# Fitting a minibinder to stage II sporulation protein P

How do you cover an oily patch of protein when it is ringed with positive charge? That is the problem posed by this site on the bacterial stage II sporulation protein P. Nonpolar side chains want to be buried, while the arginines and lysine beside them need water or polar partners.

Here is the target: MEKDASAPQILIYHTHSREAFADSVPGERSDTIVGVGDELTRILTEDYGYNVLHHTAQYDTVRDEAYGNSLPEITRILEENPSIQVVIDLHRDAGGADRATTVEVNGKKTARFMFFNGISRSRKNGDIAYLYNPNLKGNLAFSFQMQAFAGEYYPGLTRRIYIKQYRFNMHLKERTLLIELGDENNTVQEAKNACYPIAHLLDLVLSGQTP

And here is the starting binder, a helical protein of 94 residues: NLLKYFLKAAIQMAKEMKKDDDVDDDDFEILIFLLDLLAEDVDDKEYRKFFKDAEKQVSKFAKKKANGKDVDSEKFTRFLRSIIKVAKKLLKKQ

Computed backbone of the complex, before any changes:
Amino acid sequence: MEKDASAPQILIYHTHSREAFADSVPGERSDTIVGVGDELTRILTEDYGYNVLHHTAQYDTVRDEAYGNSLPEITRILEENPSIQVVIDLHRDAGGADRATTVEVNGKKTARFMFFNGISRSRKNGDIAYLYNPNLKGNLAFSFQMQAFAGEYYPGLTRRIYIKQYRFNMHLKERTLLIELGDENNTVQEAKNACYPIAHLLDLVLSGQTP
Amino acid sequence: NLLKYFLKAAIQMAKEMKKDDDVDDDDFEILIFLLDLLAEDVDDKEYRKFFKDAEKQVSKFAKKKANGKDVDSEKFTRFLRSIIKVAKKLLKKQ
């Protein structure tokens, strides 16, 4: 992918924009996954020269409706911005007692993260027709490239790739990535620290490097 | 083009499962899915048959483990090495 700051190249958005961290102030959006998205946007823009559209609208007023609420709006954004080749749905994972760990990266406590793939497929029945994903192979290729580079440059920083049978709006682009960054027991700064390795890994993949 | 990334992913997954004494159900699900995807995407009839057969074998092992049955771990380790070797050979042709 060429770097071209004349139009948006990367969309970052949040199906669950209210996802927050252990030290977040209630009601303060800059302390949620949205604030982490701002940091990733800054690094990708300032350090790597990508044009990033950070879409911060809220879709999770009713949590079970969030994927349905976001789909028409993100679809419209992609239609209006055909220069976007990469879509990132940035999340914070649900709490689990043993997932609040960090890894030290360049002297900073850094939240771990995971690449999540909704494949719209089961071993029993093959494709799930009502949740069709024509971009499944592209999504998986992108996730596995990210995972392979993460294992090379940042041992222990990623959790293993998660694969689930539903779509999770992964059909929107070939290079659609769903990232679960930290969990509710991480600090917001630990999550922001992860934006540096995430941006590095993205640049490796998007510049045509092969792991 | 995409085939080489799926091959690399399958190689890495099989290597990780080979090193880990306690492979969980998600590991099996991912490897099984990758082998099935490779079987769909590979044009060469011999490689396609290998990946189809490999998917069936990993699935059988996964079912035995899930049912609490004894499994031949040495046999499974050799089988994972076979997957790695074949996938690496095909990757060199890409």

All the structures and binding outcomes we discuss come from computation, and none has been measured.

The target's patch includes helical residues Leu136, Leu140, Ala141 and Phe144, with Ile119 in a loop and Ile163 on a strand. Around it stand Arg121, Arg123, Lys137 and Arg160. The binder presents its first two helices to this surface. We compare each mutant with the template, meaning the best design so far, and its mutations carry forward only if it becomes the new template.

## The nonpolar patch and its rim

We begin with K8L, A9T and F33L, which together are predicted to be neutral. On the binder's first helix, Leu8 gives up a glancing contact with target Pro211, and Thr9 rests on target Phe144 as alanine did. On the second, Leu33 keeps target Ile119 and Leu140 but lacks the ring's reach to Arg121 and Leu136. The template stays.

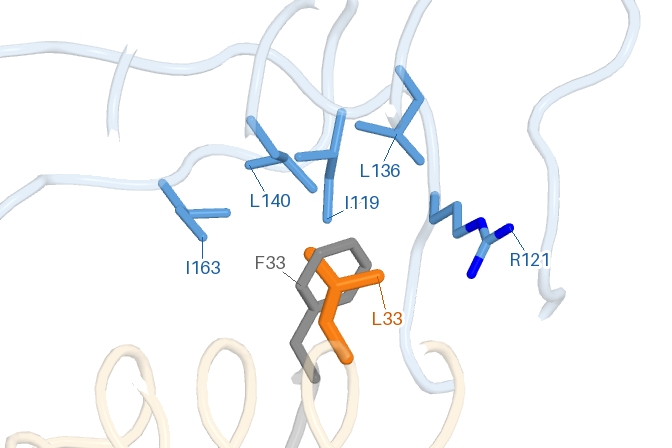
F33L beside target Ile119, Arg121, Leu136 and Leu140, with the old side chain gray, the new one orange and the target's residues blue. Dashes in these pictures mark polar contacts in a single prediction; some don't hold up in repeat predictions, and the text doesn't count them.

The combination F6L, I32M and E40Q is expected to hurt. In the template, binder Phe6 covers target Lys137, Leu140 and Ala141, Ile32 leans on target Arg123, and Glu40 pairs with target Arg121. Glutamine cannot supply that negative charge, but the mutant has no reliable placement, so we cannot single out a cause.

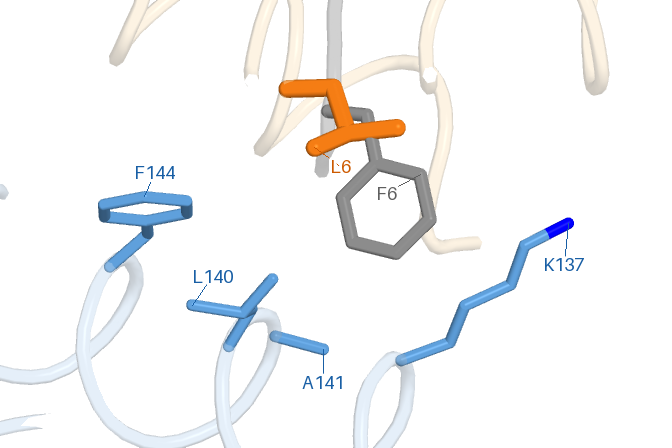
F6L with target Lys137, Leu140, Ala141 and Phe144.

A9L on its own brings no predicted change. Binder residue 9 lies against target Phe144 as either alanine or leucine, and the extra carbons find no new partner. We keep alanine.

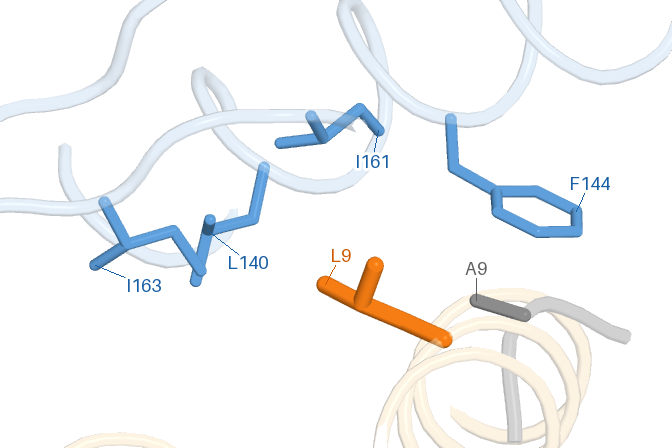
A9L with target Leu140, Phe144, Ile161 and Ile163.

Y5D, too, is predicted to be neutral. Binder Tyr5 lies on target Gln145, whereas the shorter aspartate touches Ala141. Elsewhere, binder Asp20 and Asp26 pick up target Arg160 and Tyr162, while Phe6 leaves target Leu140. These changes may cancel, and tyrosine stays.

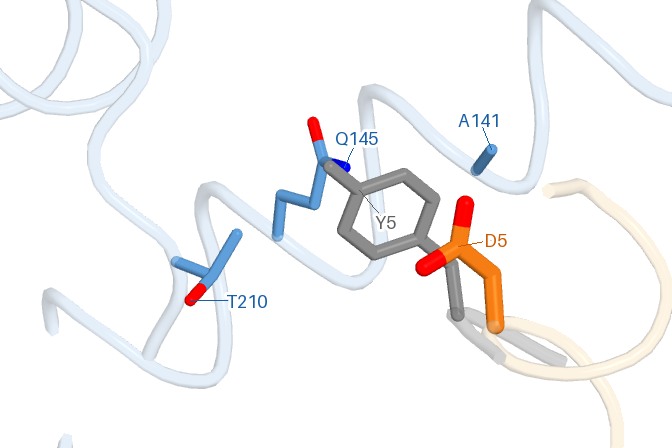
Y5D with target Ala141, Gln145 and Thr210.

Now I30L, which is predicted to strengthen binding greatly. This second-helix residue moves its contact from target Ile163 to Ile161. Nearby, binder Asp20 forms a salt bridge with target Arg160, Asp27 settles against the same arginine, and Asp26 meets target Tyr162. Leucine is the same size as isoleucine but branches farther from the backbone, which may let the helix seat better. This mutant becomes the template.

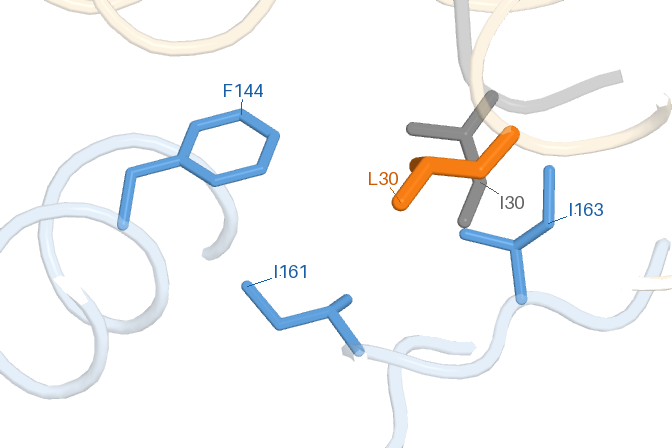
I30L with target Phe144, Ile161 and Ile163.

With L37I, D41N and E55R, we see a large predicted loss. In the template, binder Leu37 lies along target Lys137, Asp41 pairs with that lysine, and Glu55, on the third helix, pairs with target Arg123. The mutant has no trustworthy pose. Removing acids and adding an arginine plausibly clashes with the positive rim, though the three effects cannot be separated.

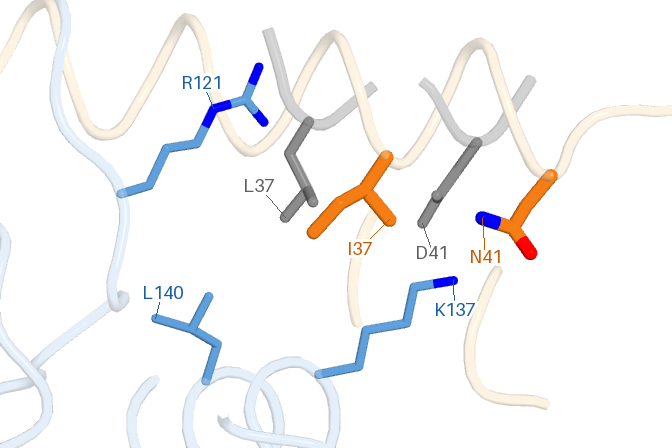
L37I and D41N with target Arg121, Lys137 and Leu140.

F6I is expected neither to help nor to hurt. That is surprising, because binder Phe6 touches target Lys137, Leu140 and Phe144, while isoleucine holds no lasting contact. The contacts do not explain this tolerance, and the template is unchanged.

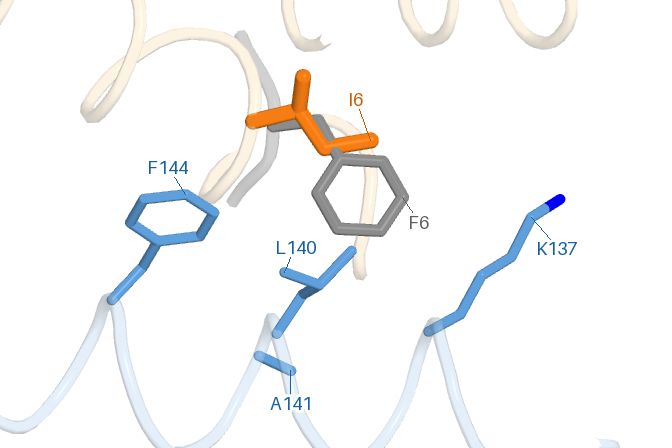
F6I with target Lys137, Leu140, Ala141 and Phe144.

## Around the target's Arg160 and Ile119

For D27W, the prediction is neutral. Binder Asp27 forms a salt bridge with target Arg160, and tryptophan can only lie against it. Binder Glu16 and Asp20 also lose their bridges to that arginine, but Asp24 gains one, and Leu30 reaches target Ile163. The binder's acids seem able to stand in for one another here. We keep Asp27.

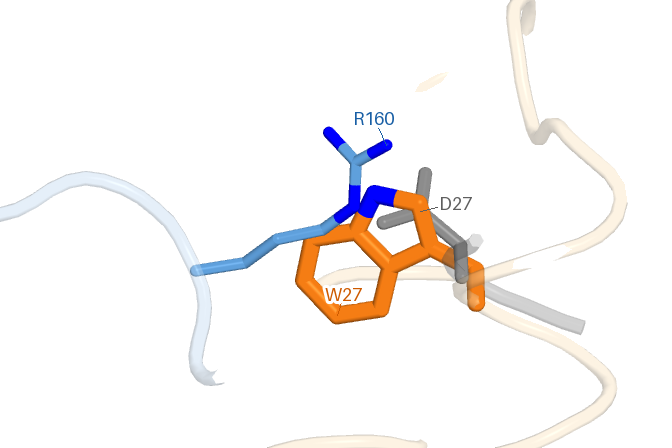
D27W with target Arg160.

F33E is predicted to be strongly deleterious. The binder's ring sits among target Ile119, Leu140 and Ile163, and with glutamate no dependable complex emerges. Although arginines are close, this spot is nonpolar, and burying a carboxylate there would probably cost too much lost hydration.

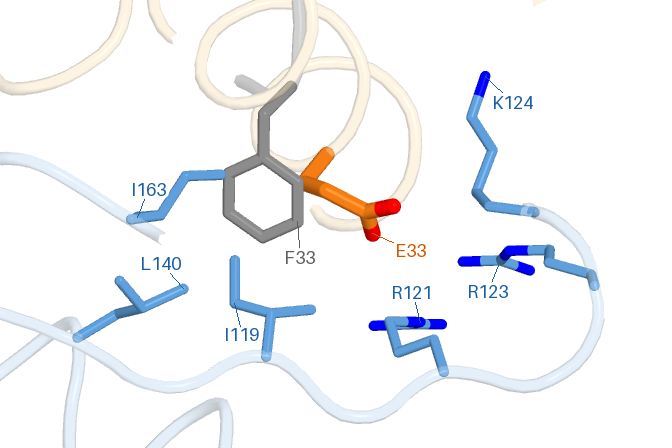
F33E with target Ile119, Arg121, Arg123, Lys124, Leu140 and Ile163.

At the same position, F33H is predicted to weaken binding. Histidine keeps target Leu140 but loses Ile119 and Ile163. Binder Leu30 picks up that Ile163, while Leu2, Glu16 and Asp26 each lose a target partner. A smaller, polar ring seems a poor match for this surface, so phenylalanine remains.

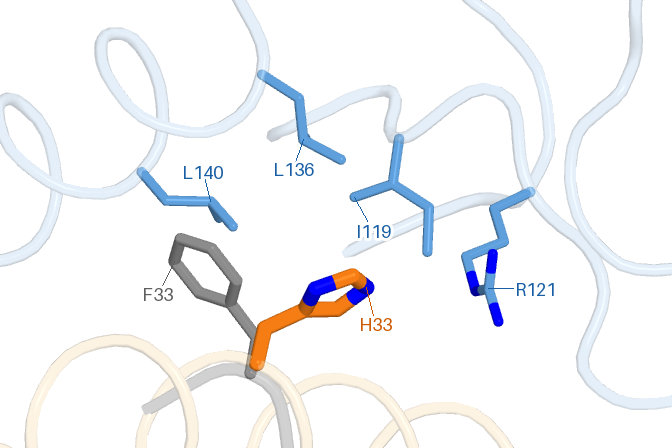
F33H with target Ile119, Arg121, Leu136 and Leu140, the old binder laid onto the new pose.

M13Q, on the first helix, is expected to help. Methionine and glutamine both merely graze target Arg160, so the direct contact explains little. Around that arginine, binder Asp24 takes over the salt bridging from Glu16 and Asp20, and Leu30 moves into contact. The benefit may come from this rearrangement. Gln13 joins Leu30 in the template.

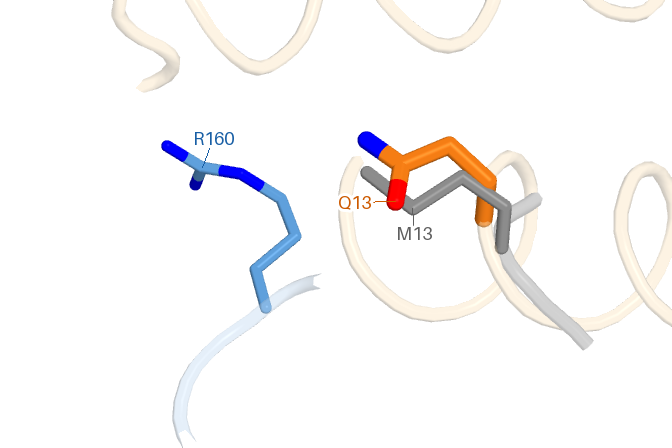
M13Q with target Arg160.

## Across the target's helix and neighbouring strand

F6M gives a predicted loss. In this template binder Phe6 touches target Lys137 and Phe144, whereas methionine only brushes Lys137. Binder Leu37 also leaves that lysine, although Asp36 gains a salt bridge with target Arg121. Looser packing around Lys137 may contribute, but recall that Ile6 was tolerated earlier without any lasting contact.

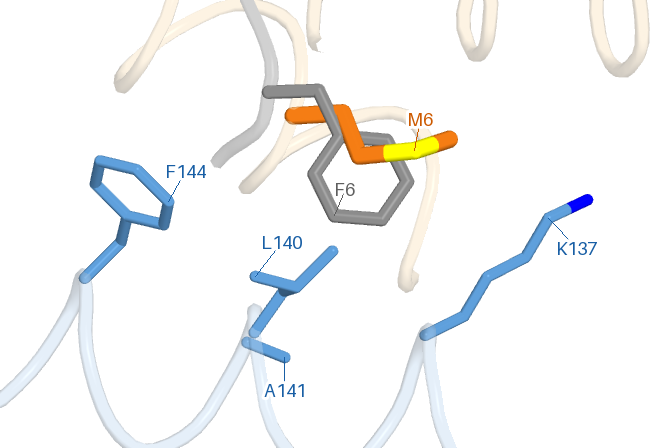
F6M with target Lys137, Leu140, Ala141 and Phe144.

F33I is expected to hurt badly. Isoleucine retains target Ile119 and Arg121 but misses Leu140 and Ile163. Binder Phe6 also comes off target Phe144, and Leu30 off Arg160. In this setting, the shorter side chain appears to unsettle the packing of both helices.

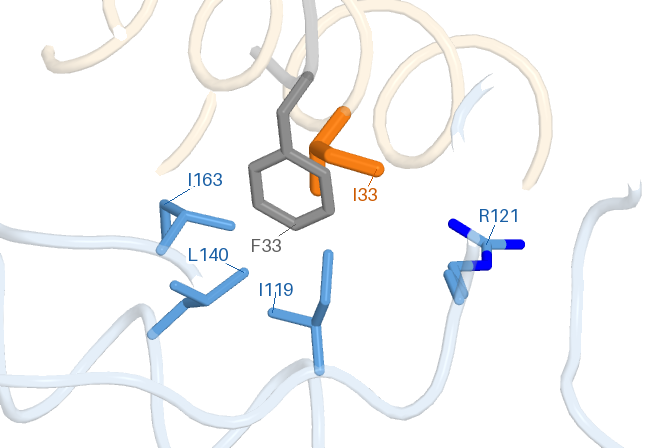
F33I with target Ile119, Arg121, Leu140 and Ile163.

Next come Y5W, F6K and D41W, which are predicted to weaken binding severely. The old binder residues meet target Gln145, Phe144 and Lys137, and the mutant cannot be placed with confidence. A lysine arriving near target Lys137 just as its partner Asp41 disappears is a plausible problem, although the added bulk could also matter.

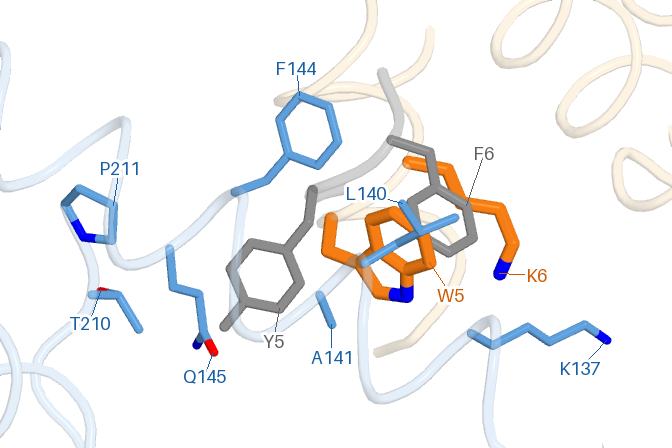
Y5W and F6K with target Lys137, Leu140, Ala141, Phe144 and Gln145.

D24Y, E40Y and A62W together produce a large predicted loss. Binder Asp24, in a loop, and Glu40 give up salt bridges with target Arg160 and Arg121, and neither tyrosine finds a steady partner. On the third helix, Trp62 does lie against target Arg123, and binder Asp36 picks up Arg121. That apparently cannot offset the missing charges and the packing lost by binder Leu30, Phe33 and Leu37. The template stands.

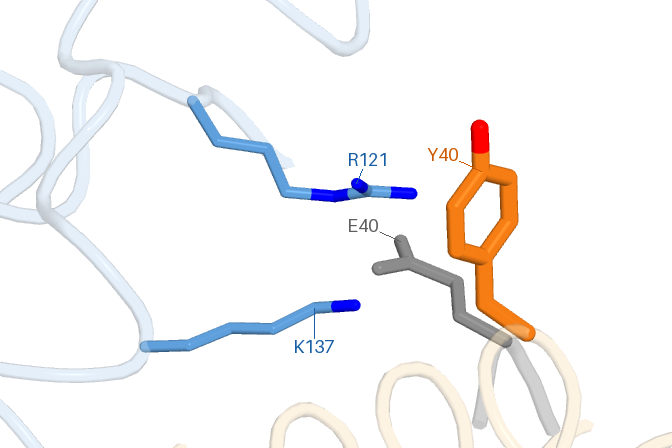
E40Y with target Arg121 and Lys137.

Now consider F6M, D26N and F33I, a combination predicted to be strongly beneficial. Binder Asp26 had paired with target Arg160. Asn26 instead hydrogen-bonds to the backbone of target Ile161 and Ile163 and rests on Tyr162. An amide can both donate and accept hydrogen bonds, which suits exposed backbone at a strand's edge.

Meanwhile, binder Met6 trades target Phe144 for Leu140 and Ala141 while keeping Lys137. Ile33 touches target Ile119, Arg121 and Leu136, and binder Gln12 gains target Phe144 and Ala148. Remember that F6M and F33I were each predicted to hurt this very template. Asn26 may anchor an arrangement in which they fit, but we have not seen it alone, so the credit belongs to the set. All three enter the template.

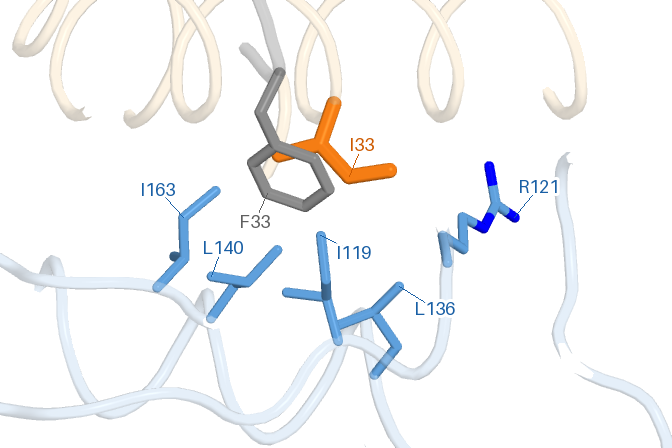
F33I with target Ile119, Arg121, Leu136, Leu140 and Ile163.

## At the target's Phe144

A9V, D22P and L34I are predicted to be highly deleterious as a group. Binder residues 9 and 34 still touch target Phe144, and loop residue 22 has no steady partner before or after. Binder Gln12 loses target Ala148, however, and Asp20 loses its packing against target Arg160. Branching near the backbone or a stiffer loop could be responsible, but the contacts do not settle it.

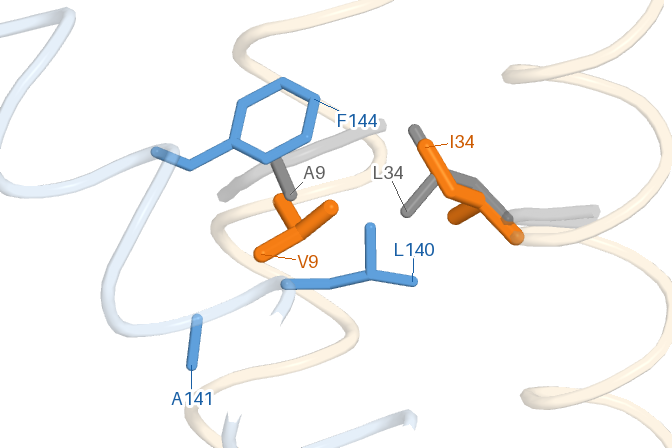
A9V and L34I with target Leu140, Ala141 and Phe144.

Taken alone, A9V is expected to hurt, though less than the trio. Valine adds target Gln147 and Ala148 to Phe144, but the binder shifts. Its Leu2 moves from target Lys137 to Ala141, Tyr5 moves from Ala141 to Ala148 and Phe149, and Gln12 leaves Phe144. Threonine and leucine were tolerated here on the starting design, so the difficulty may be particular to this template's fit. Alanine stays.

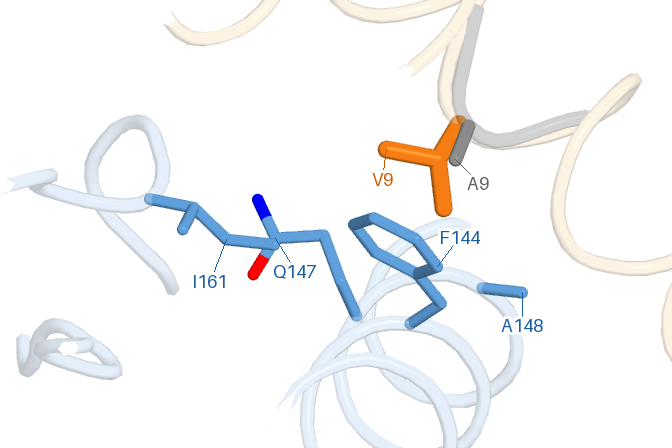
A9V with target Phe144, Gln147, Ala148 and Ile161, the old binder laid onto the new pose.

## What this surface asks of a binder

The best design overall carries F6M, M13Q, D26N, L30 in place of Ile30, and F33I. It is predicted to bind far better than the start, and its interface is modelled with confidence.

Its sequence is: NLLKYMLKAAIQQAKEMKKDDDVDDNDFELLIILLDLLAEDVDDKEYRKFFKDAEKQVSKFAKKKANGKDVDSEKFTRFLRSIIKVAKKLLKKQ

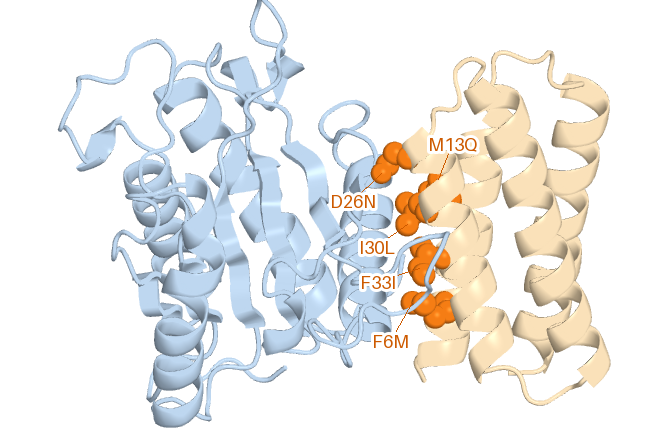
The whole final complex, with the target pale blue, the binder pale orange and side chains that differ from the start shown as orange spheres.

The predictions favor a nonpolar centre with the right shape. Binder position 30 prefers leucine, which in this design lies on target Phe144, Ile161 and Ile163. Position 33 wants a hydrophobic side chain against target Ile119, and Met6 covers target Lys137, Leu140 and Ala141. Binder Ala9, Gln12, Gln13 and Leu34 gather around target Phe144.

At the edge, the predictions favor matched polar groups. Binder Asn26 meets the backbone of target Ile161 and Ile163. Acids face the positive rim: binder Asp20 and Asp27 at target Arg160, Glu29 at Arg123, Glu40 at Arg121 and Asp41 at Lys137.

They argue against glutamate or histidine at binder position 33, against valine at position 9 in this fit, and against combinations that strip away the acids at 40 or 41. Above all, they favor keeping Met6, Asn26 and Ile33 together, because a side chain expected to hurt in one setting can belong to a much better design in another.